An arginine on a helix of bacterial acylphosphatase stands in the middle of the target site, with a glycine-containing loop and a phenylalanine close by. The binder is a helical miniprotein of 85 residues. All structures and binding outcomes here are computed predictions, not measurements.

Target sequence: MSVNEAHIRVHLWIRGRVQGVFFRQSTWQRAQAIGGLRGWVRNLPDGRVEVLAQGTAPAVEALVTFCRQGPPQARVDQLERQDESPRADLAPFDMIA

Starting binder: PLTREELLQISDVRDGLIAGLRALGVEDEDEINRRVNRFLARASRRFVREVYREFAAAVNGKSGTPTEAELRRVAEIARAALAAV

Predicted structure:
């Protein structure tokens, strides 16, 4: 099914103490709990976490809200957000390289 | 050239070593980064894969929050791996 106008797509770059704190795993778990999300989360070599998320606006915004906080041992110093046009090119939300 | 799978394994090993050092009580982020980067610069591809498998066996990667027992295992794996290089 093609993505329709009710869906949004956000691209996040998260900086801080965000690797080695189970950020990817916690984001994945939160995404599963929210439901209806496609995309991925990954660790970047420069120490950041990158998230691409697509779904309804309430689902995506709930995930963004989680990512601003991060899991308990994380310290999120900056979250950069870029809104993108939704596309039918994403699998169900998962962790990737 | 590294495959996508190998890149994922390196990423997971980096994350596990960082988590392990924190579980061992290392709080200095510069020291953590220095030790992890030294490991990744010195370890063979085969050894990195071995360490990856140990971390994968120690923690359910989809659970979100590791148990205390899993964190102790991660710390043990990190200590042994870092000492080997």

At the start, the binder's first helix lies across the site, where D12 and D15 form salt bridges with that arginine, target R24. Binder loop residues V59 and P66 rest against target F22. Each trial edits the baseline, the best design so far. Residues belong to the binder unless marked as the target's.

## Trial 1

Q: What does N33L/G61E/K62E do, changing helix 2 and the loop together?

A: Predicted binding is improved, and this becomes the baseline. L33 gains packing against target G47. Position 61 loses a glancing contact with target Q25, and position 62 gives up target W28, M95 and a salt bridge to D94. The binder shifts, letting R4 pair with target D94 and L7 reach target A97. No single edit can take the credit.

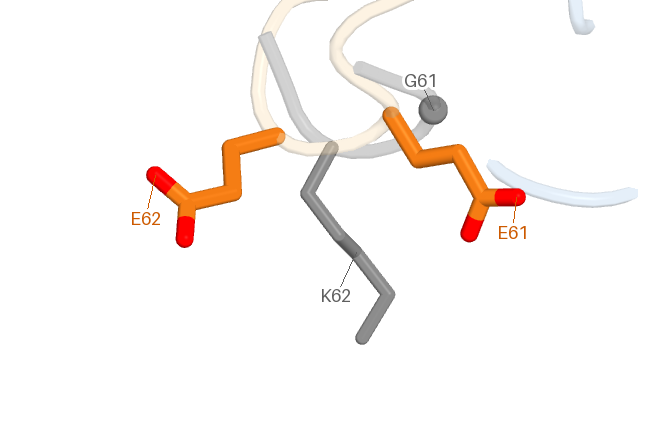
G61E and K62E, with the old binder overlaid on the new pose, show old side chains in gray and new in orange, while target residues, elsewhere blue, are too distant to appear. Each close-up shows one of several predicted models, with close polar atoms joined by dashes; the text counts only contacts that most of the models share.

## Trial 2

Q: How does L8T, a smaller and more polar residue in helix 1, fare?

A: Predicted binding is reduced. L8 lies against target M95 and I96, whereas threonine only grazes target A97, and R4 loses its salt bridge. This nonpolar patch probably prefers leucine, which stays.

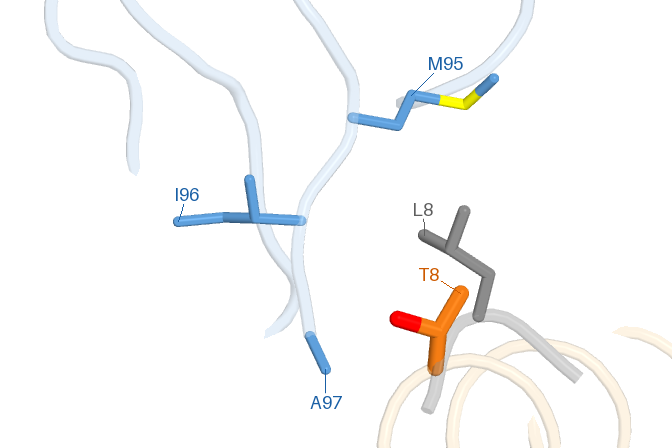
L8T is shown with target M95, I96 and A97.

## Trial 3

Q: What happens when S11G removes a side chain from helix 1?

A: The edit is predicted to be deleterious and is dropped. The backbone hydrogen bond to target R24 survives, so the contacts do not explain the result. Glycine's flexibility may destabilize the helix.

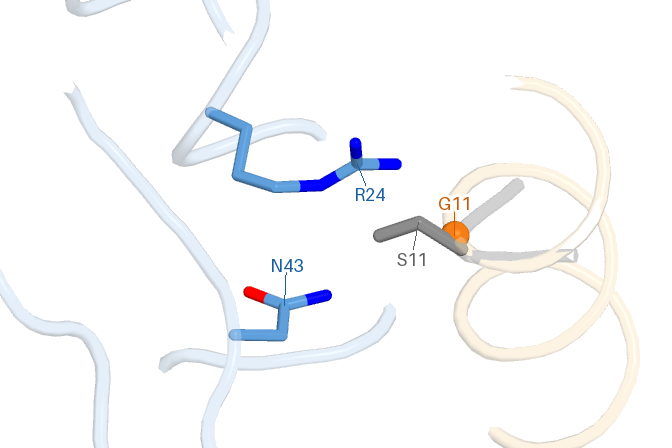
S11G appears beside target R24 and N43.

## Trial 4

Q: And when G64L adds a side chain to the loop?

A: Predicted binding is greatly improved, and L64 joins the baseline. Glycine only brushes target F22 and Q73, while leucine settles against target F22 and S26. Covering more of the aromatic ring with a hydrophobic group likely accounts for the gain.

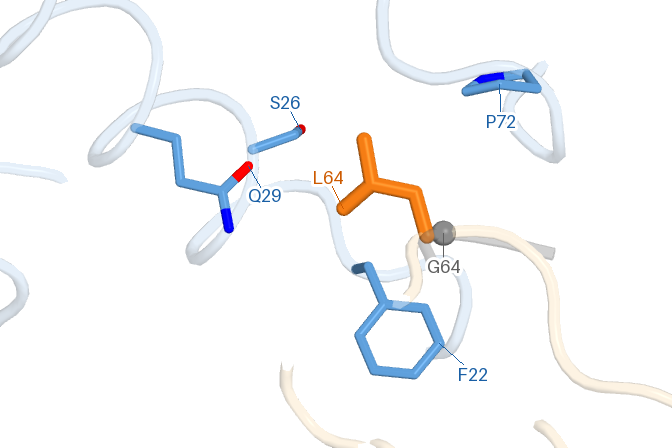
G64L is shown with target F22, S26, Q29 and P72.

## Trial 5

Q: What follows from E50R, a charge reversal in helix 3?

A: Predicted binding is essentially unchanged, and E50 stays. Neither side chain keeps a contact with the target, which is probably why the charge matters little.

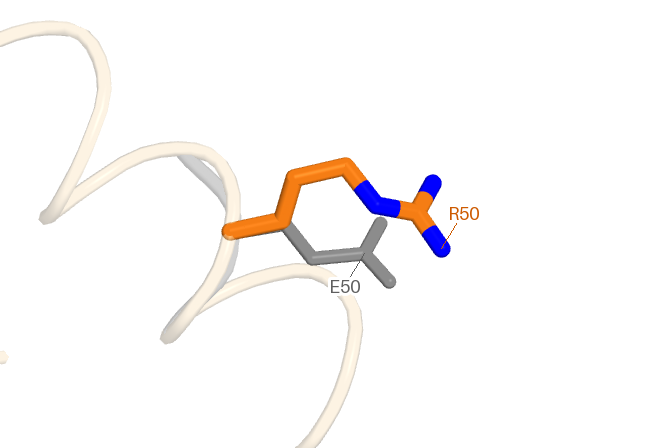
E50R is shown with no target residue in range.

## Trial 6

Q: How does D12M, trading an acid for a hydrophobic residue in helix 1, turn out?

A: It is predicted to be strongly deleterious, so D12 remains. Methionine finds target M95 but forfeits the salt bridge to target R24, and R4 loses its hydrogen bond to the target M95 backbone. The new packing appears to be a poor exchange for the charge pair.

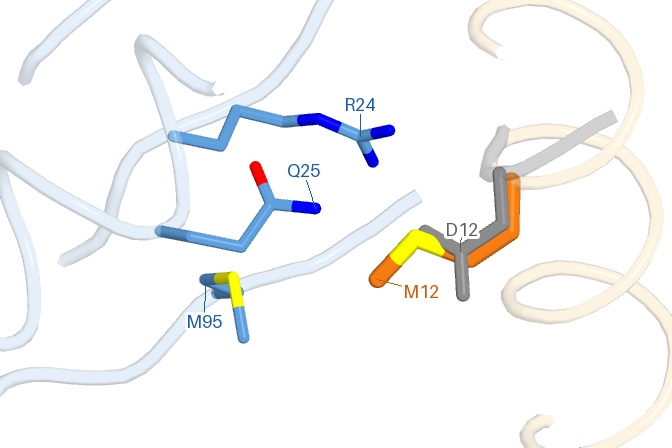
D12M appears with target R24, Q25 and M95.

## Trial 7

Q: What does S63Y do by placing an aromatic ring in the loop?

A: Predicted binding is reduced, and serine is kept. Neither residue engages the target consistently, so contacts offer no explanation. The bulky ring might alter the loop's shape.

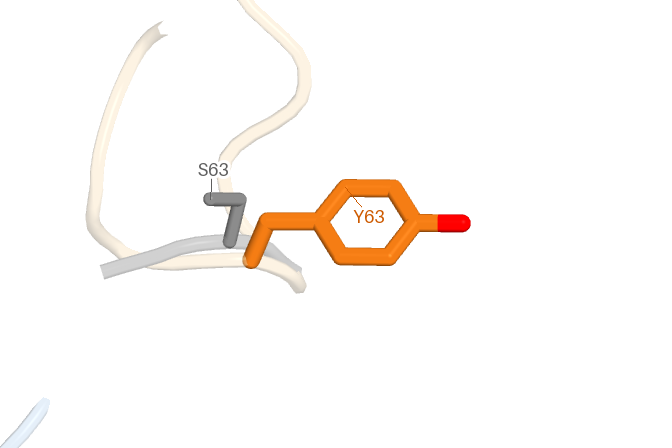
S63Y is shown without any nearby target residue.

## Trial 8

Q: What is the effect of D15V, in the middle of helix 1?

A: Predicted binding is sharply reduced, and the edit is discarded. D15 makes a salt bridge with target R24 and hydrogen bonds with target N43 and the target G20 backbone. The variant cannot be placed reliably, plausibly because valine's side chain can make none of these bonds.

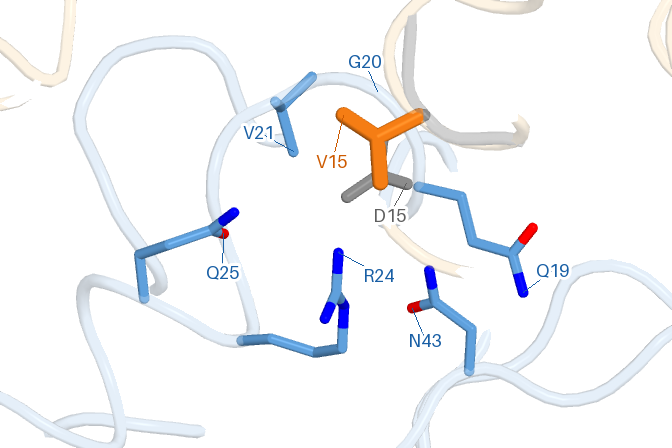
D15V is overlaid on the earlier pose, near target G20, R24 and N43.

## Trial 9

Q: What about D15E, which keeps the charge and adds a carbon?

A: This edit is predicted to be deleterious, though less so than valine, and D15 stays. Glutamate hydrogen bonds to target N43 and the backbone of target G20, V21 and F22. However, it loses the salt bridge to target R24, and S11 loses its backbone bond to that arginine. Aspartate's shorter reach seems to suit the loop and the arginine at once.

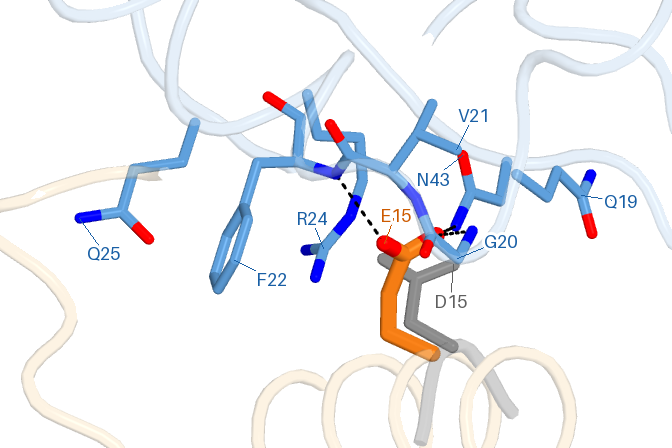
D15E is shown with target G20, V21, F22, R24 and N43.

## Trial 10

Q: How does R4K/L8F/V59I fare, preserving charge or hydrophobicity at each position?

A: Predicted binding is greatly reduced, so the baseline holds. K4 loses arginine's salt bridge to target D94 and its bond to the target M95 backbone. F8 lies on target M95 and I96 rather than I96 and A97, while I59 still meets target F22. The loss at position 4 is a plausible cause, but it is not tested alone.

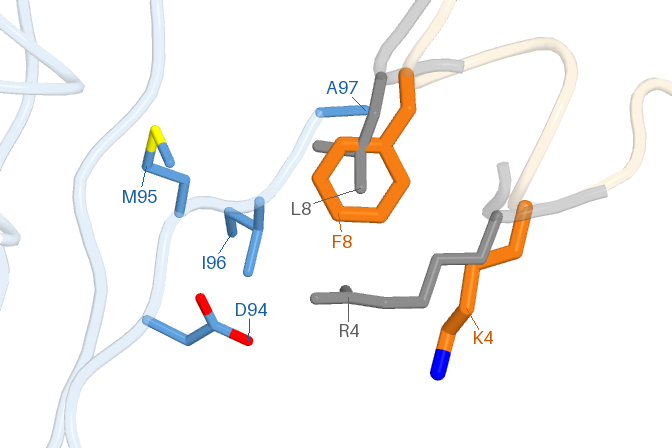
R4K and L8F appear beside target D94, M95, I96 and A97.

## Trial 11

Q: What comes of L8P/L33E/L64M, spread over two helices and the loop?

A: The set is predicted to be highly deleterious and is dropped. In the baseline, L8 touches target I96 and A97, L33 target G47, and L64 target F22 and S26. The variant has no dependable modelled complex. Proline may disrupt helix 1, and glutamate may fit a packing site poorly, but the effects cannot be separated.

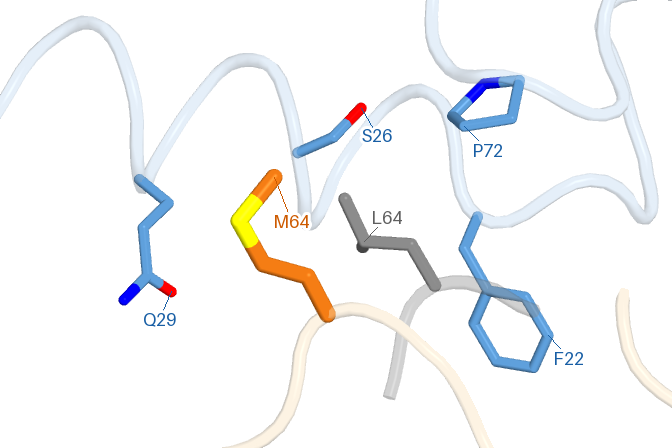
L64M is shown with target F22, S26, Q29 and P72.

## Trial 12

Q: Where does R22S/N37Y/E62S, also spanning two helices and the loop, lead?

A: Predicted binding is much reduced, and none of the edits is kept. Beforehand, R22 leans on target R17 and bonds to the target Q19 backbone, N37 bonds to the target P45 backbone, and E62 skims target Q29. The variant's placement is uncertain, perhaps because the side chains that read the target backbone are gone.

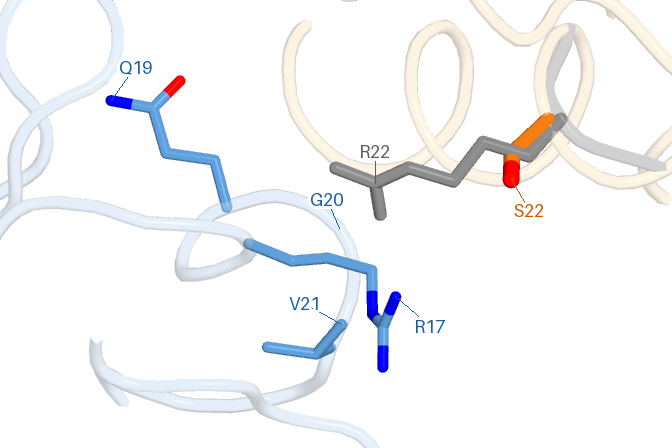
R22S is overlaid on the earlier pose, beside target R17, Q19, G20 and V21.

## Trial 13

Q: What happens when E62K restores the loop's original lysine?

A: The edit is predicted to be neutral, and E62 stays. Either residue makes only marginal contact with target Q29, suggesting that this position contributes little in the current pose.

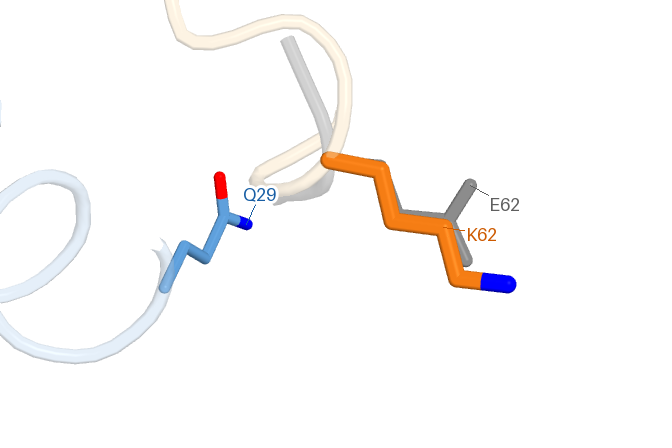
E62K appears next to target Q29.

## Trial 14

Q: How does R4N/D15E/L64Y, in helix 1 and the loop, compare with the baseline?

A: Predicted binding is strongly reduced, and the baseline stands. N4 lets go of target D94 and M95, and E15 again bonds to the target loop while missing target R24. Y64 keeps target S26 but trades target F22 for a hydrogen bond to target Q29. The drop exceeds that of D15E alone, so one or both other edits probably add to it.

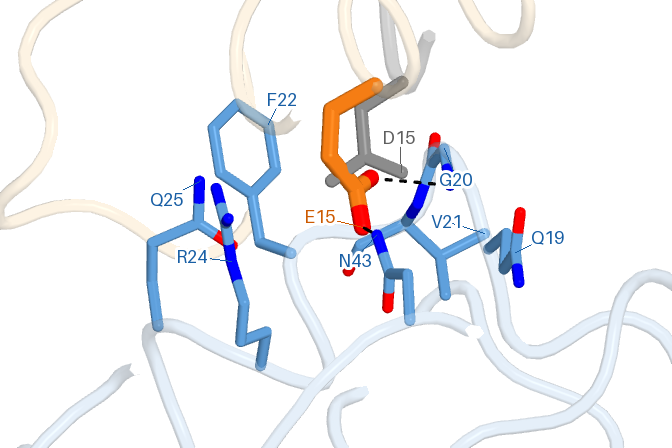
D15E is shown among target Q19, G20, V21, R24 and N43.

## Trial 15

Q: What does R4S/D12E/R14K do, with every edit in helix 1?

A: It is predicted to be severely deleterious and is set aside. Baseline R4 pairs with target D94, D12 pairs with target R24, and R14 rests on target N43. No trustworthy arrangement emerges for the variant, so its contacts are unknown. Keeping the charges at positions 12 and 14 is not enough in this combination.

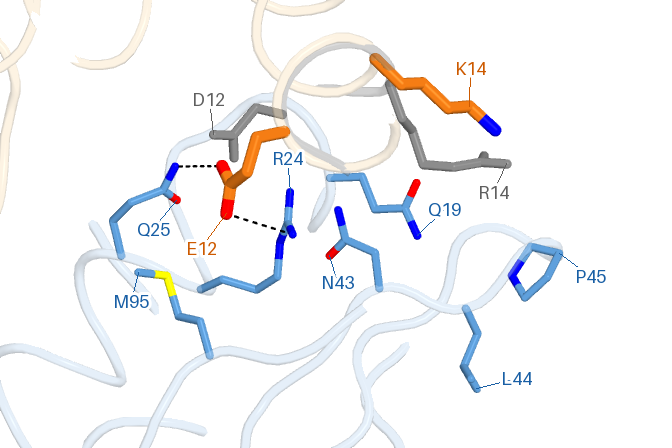
D12E and R14K appear with target Q19, R24, N43, P45 and M95.

## Trial 16

Q: And R4V/R14H/D15N, along the same helix?

A: Predicted binding is again greatly reduced, leaving the baseline as it is. The edits remove the charges that pair with target D94 and R24 and replace the arginine lying on target N43. Asparagine resembles aspartate in shape but cannot form a salt bridge. That may contribute, although the variant docks too uncertainly to tell.

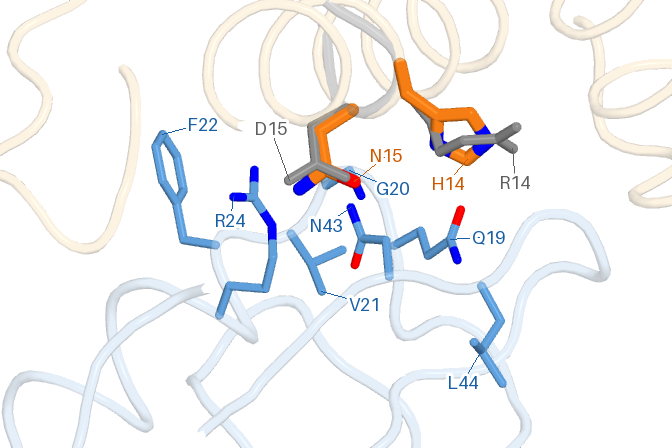
R14H and D15N are overlaid on the earlier pose, near target G20, R24, N43 and L44.

## Trial 17

Q: What results from S11D, an additional acid in helix 1?

A: Predicted binding is about unchanged, so S11 is retained. In this baseline, serine already hydrogen bonds to target R24 and N43. Aspartate keeps both partners and forms a salt bridge with the arginine, while L7 loses target A97. The gain and loss may cancel.

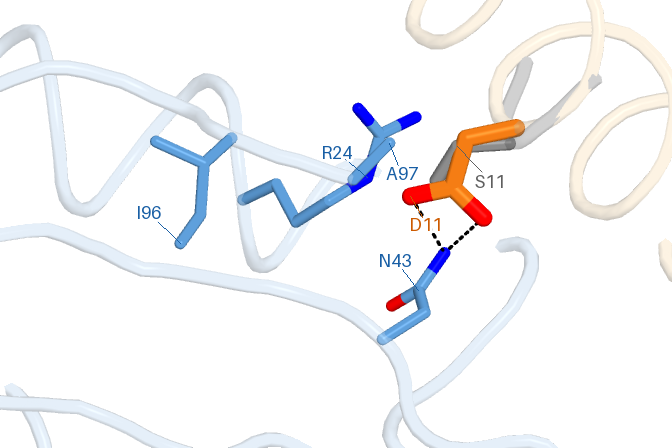
S11D is shown with target R24, N43, I96 and A97.

## Trial 18

Q: How does P66Y fare, replacing a loop proline with an aromatic residue?

A: The edit is predicted to be beneficial and enters the baseline. Tyrosine maintains the packing against target F22 and adds a backbone hydrogen bond to target Q73, while T65 now meets target P72. Removing proline frees a backbone NH and may let the loop fit more closely.

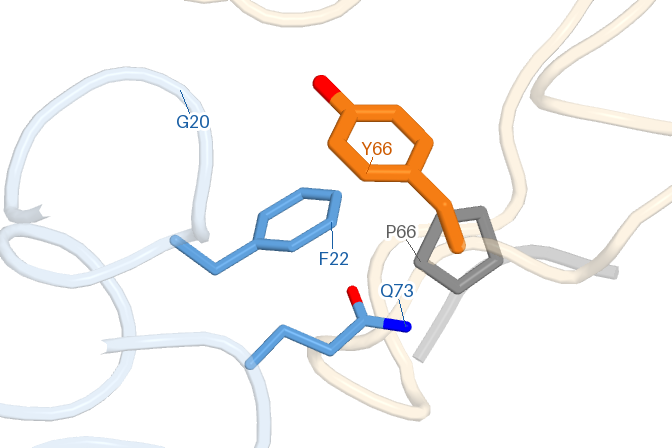
P66Y appears with target G20, F22 and Q73.

## The resulting design

The best design overall is N33L/G61E/K62E/G64L/P66Y. Its predicted binding is greatly improved over the start, and its interface is modelled with confidence.

Final binder: PLTREELLQISDVRDGLIAGLRALGVEDEDEILRRVNRFLARASRRFVREVYREFAAAVNEESLTYTEAELRRVAEIARAALAAV

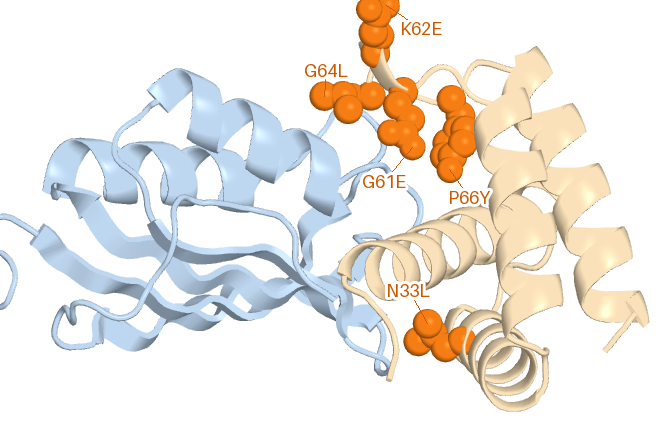
The final complex shows the target in pale blue and the binder in pale orange, with side chains that differ from the start as orange spheres.

## What this target wants

The predictions favor aspartates at binder positions 12 and 15, both paired with target R24, with D15 also bonding to target G20 and N43. Nearby position 11 accepts serine or aspartate. They also favor hydrophobic cover for target F22, supplied by V59, L64 and Y66, and leucine at position 8 against the target's C-terminal residues. R4 facing target D94, L33 on target G47, and the polar side chains R14, R22 and N37 appear worth keeping, though they are only edited in combinations.

Charge reversals at positions 50 and 62 are predicted to matter little. The predictions argue against glycine at 11, threonine at 8 and tyrosine at 63. Above all, they argue against giving up the salt bridge from position 12 or 15 to target R24, even in return for new packing or hydrogen bonds.